User: The target is a ubiquitin-protein ligase from Solanaceae, possibly a single domain of it.

Target sequence: MEVSTRKPKISSTSTGIDRISSLPDDVLHNILSYLFIFYVVQLSMLSKRWRYVWTTMPYLHFDIDQFYPQRYCDFVIAGRFKDFINWVLISQGDFNKLVQFLLCFDNLFDESTILRWINHVTTRRNVQELVLKFRLGKPFELPYCLVTYRCKF

Starting minibinder: MSVKELLEEEAKELKEELKAKGYDVTKVSSLDVELEDGIISRLRIIEANGKSYVLARFLDKNGKPLPVRIFIDGDGEVWLWFNIEKYRELQ

Backbone model:
Amino acid sequence: MEVSTRKPKISSTSTGIDRISSLPDDVLHNILSYLFIFYVVQLSMLSKRWRYVWTTMPYLHFDIDQFYPQRYCDFVIAGRFKDFINWVLISQGDFNKLVQFLLCFDNLFDESTILRWINHVTTRRNVQELVLKFRLGKPFELPYCLVTYRCKF
Amino acid sequence: MSVKELLEEEAKELKEELKAKGYDVTKVSSLDVELEDGIISRLRIIEANGKSYVLARFLDKNGKPLPVRIFIDGDGEVWLWFNIEKYRELQ
């Protein structure tokens, strides 16, 4: 199978650069949904257009392995990842509904922190789809709660 | 066609798709496992490249699909998809 290597085109010609930034918001959001939100926020430093795109981004993808692509993750790195997630959620506010909240985390986060974020996006942001990725290796009641209808939303 | 036969056909299709992507698939199995509260976990178990993978879908006590999917890859990473909008519609 051939995996698409196509990224948003960045052309050295003046018309190519303008065409990417001139795409409609929904098209840009769909293209950017393949990126970890950290990189989308970094794009916001390039222009007001990209800054507006990030603050209205309805796909929030957080991946601890891509946040600090070092050989190890510890409590300091996990704390910074937690602070970043909180900062993004605060900075966007409650105005834009979310299409997807995706969180890839490890065993350094307690379940109450994960539940607090899930409760926020479900109740305040009316998220449509929740995606969680984690390592199997300790009891984590949330997946069982979701499957058995025991979580309150 | 029975539900068992449909599940076996879907497993066969999945096996062929994975082989086309270059996986060394040795076996694909399907089974239903009853959980607490009458929930049925419909599992597809894939053996490929010396590892086991599990795709789980869920049915409520009335046999209706739940908007939750779980995938466990060969390294023990768990992916969970929950369509909350669909869940609210089912309530």

The structures and binding effects described here, however plausible, are computed rather than measured.

What happens with Leu31Lys, in the binder's first strand, where leucine has no lasting contact with the target?

Advisor: The swap is computed to be favorable, so this mutant becomes the template, the design that further swaps build on. Lysine also stays clear of the target, so contacts don't explain the gain. An effect on the binder's own fold or surface charge is possible.

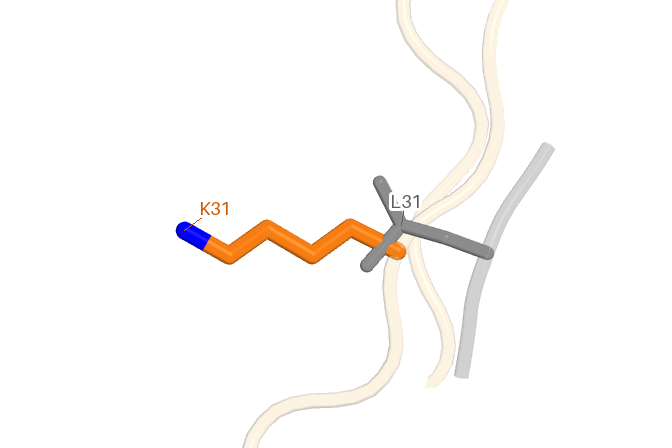
Leu31Lys, with the old side chain gray and the new one orange; target residues, blue in close-ups, are too distant to appear here. Dashes in these pictures mark polar contacts in a single prediction; the discussion ignores those that don't recur across predictions.

User: In the same strand, binder Glu36 lies against target Tyr144, hydrogen-bonds to it, and forms a salt bridge with target Arg150. What about Glu36Tyr?

Advisor: This mutant is computed to be strongly unfavorable, and the template keeps Glu36. No reliable binding arrangement emerges, so the tyrosine's contacts are unknown. Its bulky ring may be hard to fit beside Tyr144.

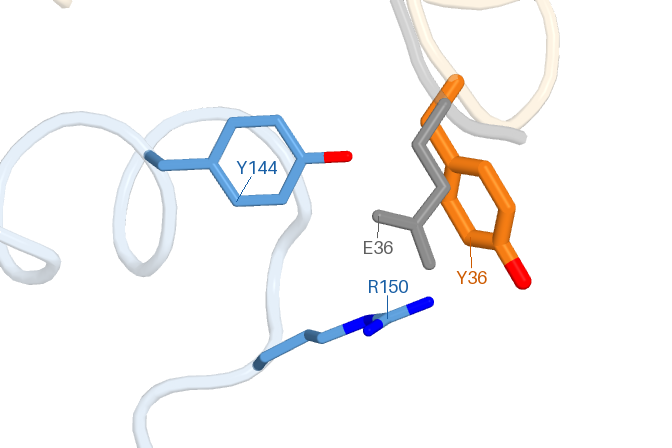
Glu36Tyr, overlaid on the template's pose, with target Tyr144 and Arg150.

User: And Glu36Pro, replacing that same partner of Tyr144 and Arg150?

Advisor: Proline is computed to be neutral and is not adopted. It still rests against Tyr144, without the hydrogen bond or salt bridge. Those polar contacts therefore seem dispensable, and their loss alone is unlikely to explain the tyrosine result.

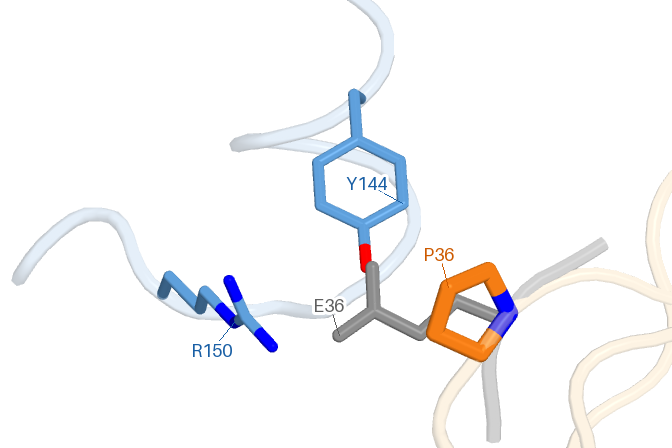
Glu36Pro beside target Tyr144 and Arg150.

User: The binder's neighboring loop residue, Asp37, also pairs with target Arg150. What if Glu36Ser and Asp37Gly come together?

Advisor: Together they are computed to be strongly unfavorable, so neither is kept. Ser36 only grazes target Tyr144 and Thr148, and Gly37 has no stable contact. Binder Leu66 leaves target Tyr149, while binder Glu77 gains a salt bridge to target Lys133. Losing both acidic partners of Arg150 could be responsible, as could a floppier loop, but the two swaps' effects can't be separated.

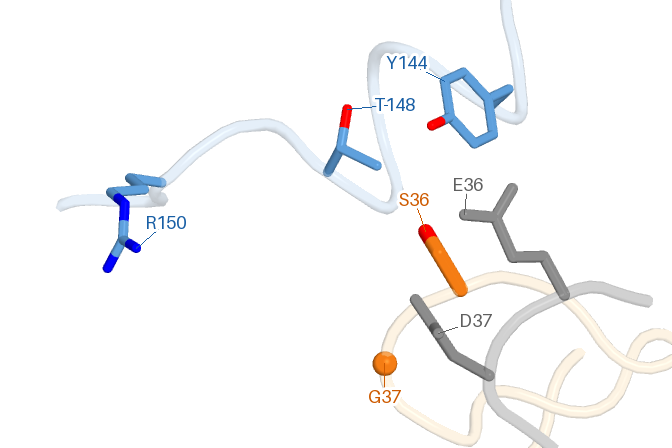
Glu36Ser and Asp37Gly with target Tyr144, Thr148 and Arg150.

User: Asp75, in another binder loop, makes a backbone hydrogen bond to target Arg135. How does Asp75Asn fare?

Advisor: It is computed to make little difference, and the template stands. Asparagine, similar in shape but uncharged, holds no persistent target contact. That suggests neither the charge nor this hydrogen bond contributes much.

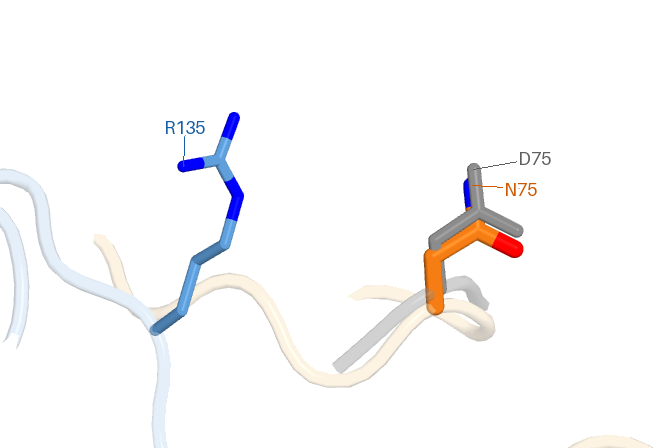
Asp75Asn near target Arg135.

User: Trp79, in the binder's fifth strand, sits against target Val131 and Lys133. What does Trp79Tyr do?

Advisor: The effect is computed to be strongly unfavorable, so Trp79 stays. The mutant cannot be placed on the target with confidence. Tyrosine is aromatic too, but its smaller ring may cover the valine and the hydrocarbon stretch of the lysine less well.

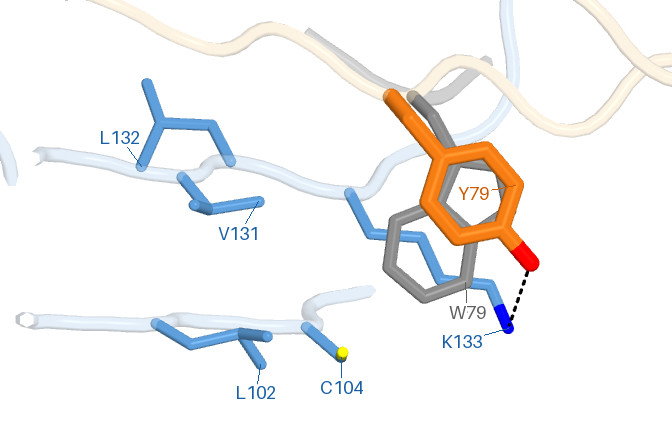
Trp79Tyr with nearby target residues, including Cys104, Val131 and Lys133.

User: Binder Phe82, in that strand, touches target Leu130 and Leu146 and shares a backbone hydrogen bond with Leu130. Binder Glu85, in the second helix, touches target Gln128 and bonds to it backbone to backbone. What about Phe82Ile with Glu85Lys?

Advisor: The pair is computed to be favorable, and both swaps join Lys31 in the template. Ile82 preserves the backbone bond and both leucine contacts, while Lys85 only brushes Gln128. Elsewhere, binder Asp60 meets target Tyr149, binder Ile84 reaches target Phe153, and binder Tyr87 hydrogen-bonds to the backbone of target Leu146. Isoleucine's preference for strands or the charge reversal might help, but this mutant alone can't assign the credit.

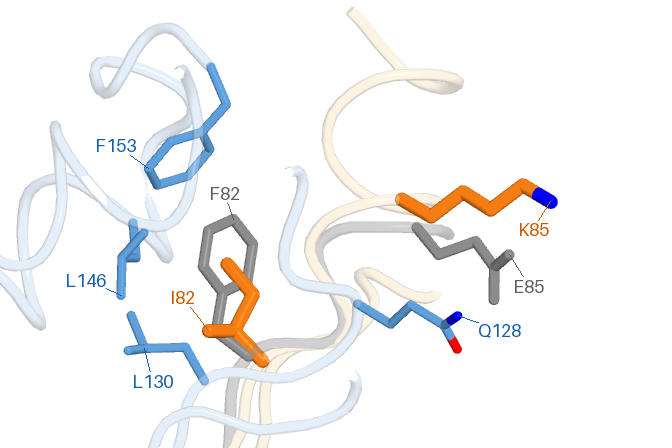
Phe82Ile and Glu85Lys with target Gln128, Leu130, Leu146 and Phe153.

User: Ile84, in the binder's second helix, nestles among target Thr122, Gln128, Leu130 and Phe153, with a backbone bond to Gln128. Suppose Ile84Met is combined with Glu36Pro, at the Tyr144 and Arg150 contact?

Advisor: That combination is computed to be neutral and is not carried forward. Met84 keeps the backbone bond and most neighbors, though it leans on target Val127 in place of Gln128. Pro36 again touches Tyr144. Binder Gln91 replaces Asp60 against target Tyr149, while binder Trp79 and Arg88 lose their packing with target Val131 and Phe153, respectively. The site around position 84 appears to accept another hydrophobic shape, at least in this pairing.

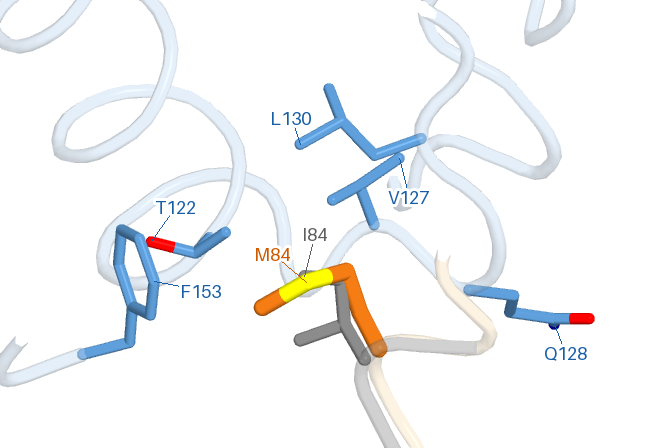
Ile84Met among target Thr122, Val127, Gln128, Leu130 and Phe153.

User: Binder Ile70, in the fourth strand, just skims target Pro143, and binder Ile82 contacts target Leu130 and Leu146. What comes of Ile70Thr plus Ile82Phe?

Advisor: No appreciable change is computed, and both isoleucines remain. Thr70 has no regular target partner. Phe82 keeps the backbone bond and touches target Leu130, Tyr149 and Phe153. Binder Lys85 and Arg88 gain bonds to the target backbone, while binder Asp60, Leu66 and Ile84 give up some packing. These shifts may offset each other.

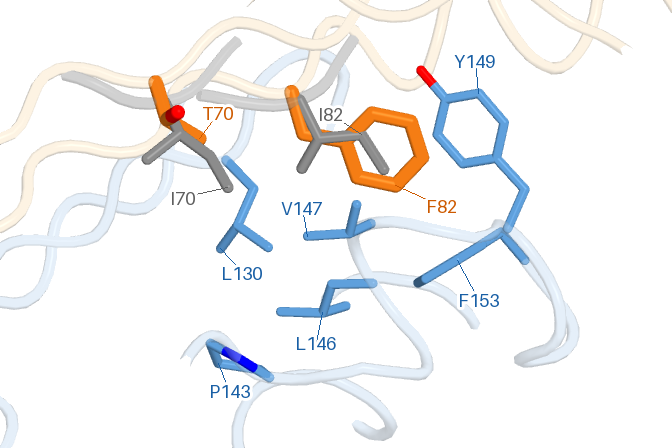
Ile82Phe and Ile70Thr with target residues including Leu130, Pro143, Tyr149 and Phe153.

User: What about Ile82Phe alone, at that contact with Leu130 and Leu146?

Advisor: By itself it is computed to be neutral, so the template is unchanged. Phe82 holds the same backbone bond and leucine contacts. Binder Lys85 and Arg88 gain bonds to the backbone of target Gln128 and Val127, while binder Asp37, Asp60 and Val68 lose target Arg150, Tyr149 and Val147, respectively. Since either hydrophobic residue serves at position 82, Glu85Lys is the likelier source of the earlier gain, although its contacts don't show why.

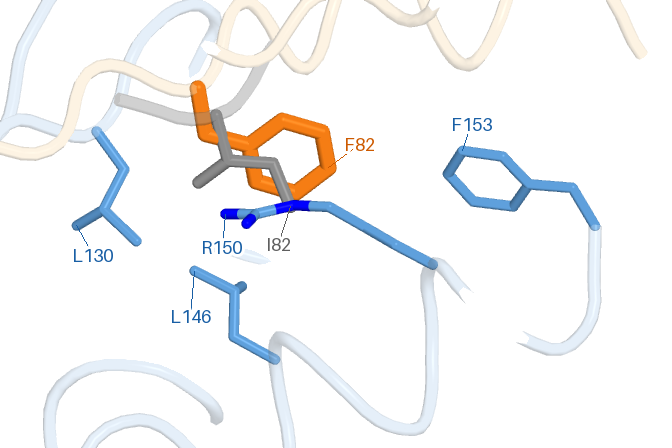
Ile82Phe with target Leu130, Leu146, Arg150 and Phe153.

User: Leu80, in the binder's fifth strand, pairs its backbone with target Leu132 and fits against Leu132, Pro143 and Leu146. How does Leu80Trp turn out?

Advisor: Tryptophan here is computed to be unfavorable, and Leu80 is retained. The backbone bond survives, but the ring lies against target Phe134 and Pro143, away from both leucines. Binder Leu66 and Val68 also lose touch with target Val147. The larger side chain probably disturbs a patch that leucine already fits.

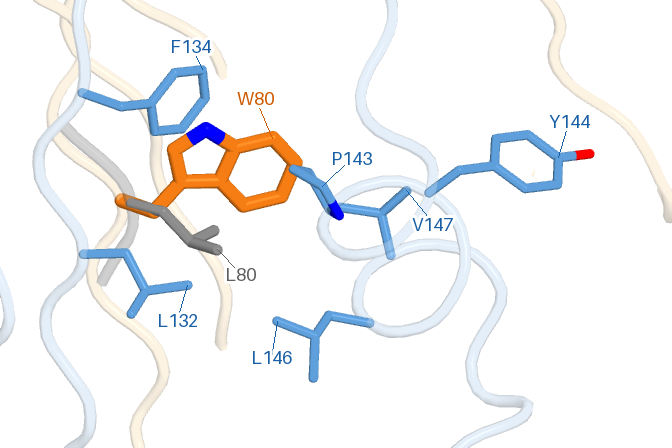
Leu80Trp with target residues including Leu132, Phe134, Pro143 and Leu146.

User: Gly76, at the start of that strand, has just a backbone hydrogen bond with target Leu136. What about Gly76Leu?

Advisor: This swap is computed to be favorable and enters the template. Leu76 keeps the bond and lays its side chain against Leu136, though binder Asp60 loses contact with target Tyr149. The gain plausibly comes from hydrophobic contact that glycine cannot offer, and leucine may also steady the strand.

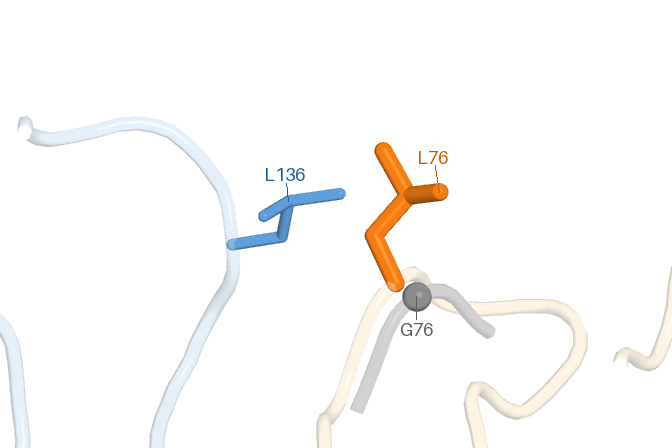
Gly76Leu next to target Leu136.

User: Val54, in the binder's third strand, makes no consistent target contact. What does Val54Ile do?

Advisor: The mutant is computed to be level with the template, which keeps valine. Isoleucine doesn't engage the target either, so a slightly larger side chain here seems to be simply tolerated.

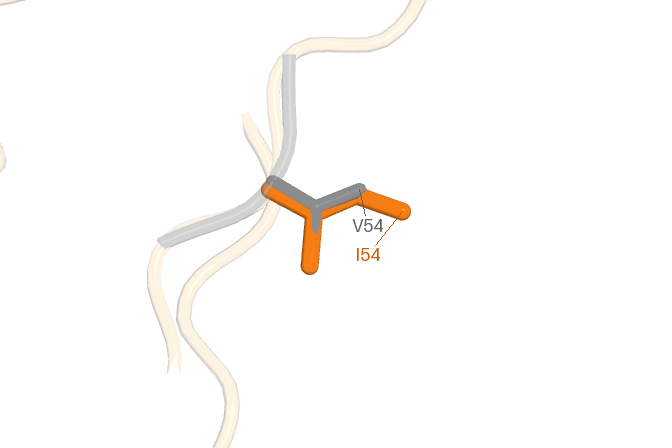
Val54Ile, with no target residue near enough to be drawn.

User: Binder Trp81, in the fifth strand, rests on target Val131. What happens with Trp81Arg?

Advisor: Arginine is computed to be strongly unfavorable, and Trp81 stays. The predicted complex is too uncertain to read new contacts from. A flexible, charged side chain is presumably a poor substitute for a broad ring over nonpolar valine.

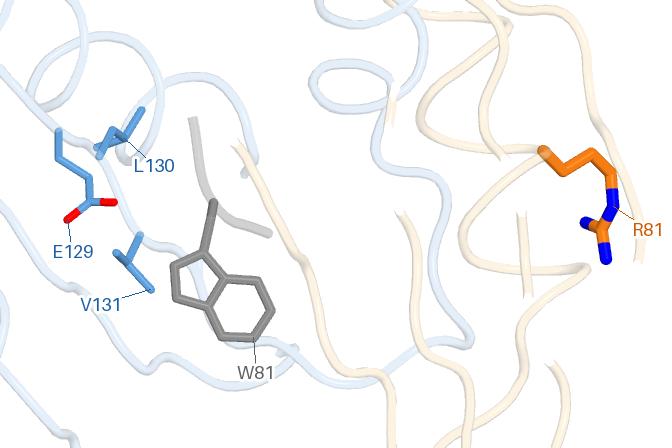
Trp81Arg, overlaid on the template's pose, with target Glu129, Leu130 and Val131.

User: Binder Tyr87, in the second helix, contacts target Leu146, Tyr149 and Phe153 and hydrogen-bonds to the Leu146 backbone. What if Tyr87Trp comes with Trp79Ser, at the Val131 and Lys133 contact?

Advisor: This double swap is computed to be unfavorable, and neither part is adopted. Ser79 touches Lys133 but not Val131, and Trp87 keeps its neighbors but lacks the hydrogen bond. Binder Glu77, Arg88 and Leu90 also lose packing against target Arg135, Phe153 and Tyr149, respectively. Reduced cover of Val131 would fit the Trp79Tyr result, but either swap could contribute.

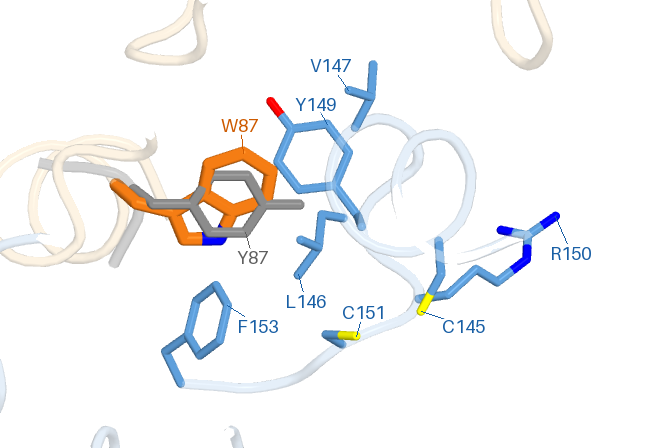
Tyr87Trp with target residues including Leu146, Tyr149 and Phe153.

User: Which design comes out best overall, and what does this target want from a binder?

Advisor: The best carries Leu31Lys, Gly76Leu, Phe82Ile and Glu85Lys. It is computed to be far more favorable than the start, with a confidently predicted interface.

Its sequence: MSVKELLEEEAKELKEELKAKGYDVTKVSSKDVELEDGIISRLRIIEANGKSYVLARFLDKNGKPLPVRIFIDGDLEVWLWINIKKYRELQ

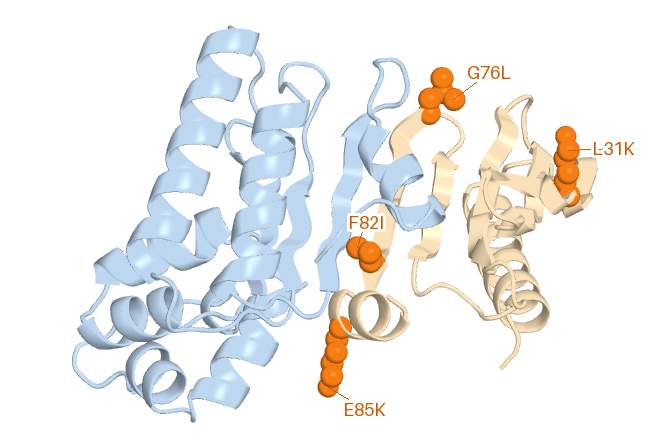
The whole final complex, with the target pale blue, the binder pale orange and the side chains that differ from the start as orange spheres.

The predictions favor a binder strand that pairs with the target's strand. Binder positions 76, 78, 80 and 82 form backbone hydrogen bonds with target Leu136, Phe134, Leu132 and Leu130, and position 84 extends the pattern to Gln128. Hydrophobic side chains suit these positions: leucine over glycine at 76, valine at 78 (never varied), leucine over tryptophan at 80, isoleucine or phenylalanine at 82, and isoleucine or perhaps methionine at 84.

On the strand's other face, they favor tryptophans at binder positions 79 and 81, covering target Val131. In the second helix, binder Tyr87 and Arg88 add packing around target Phe153 and hydrogen bonds to the target backbone. Lysine is favored at binder position 31, and probably at 85, for reasons the contacts don't reveal.

The predictions argue against shrinking Trp79, putting arginine in place of Trp81, placing a bulky ring at binder position 36 or 80, and trading Glu36 and Asp37 together for serine and glycine.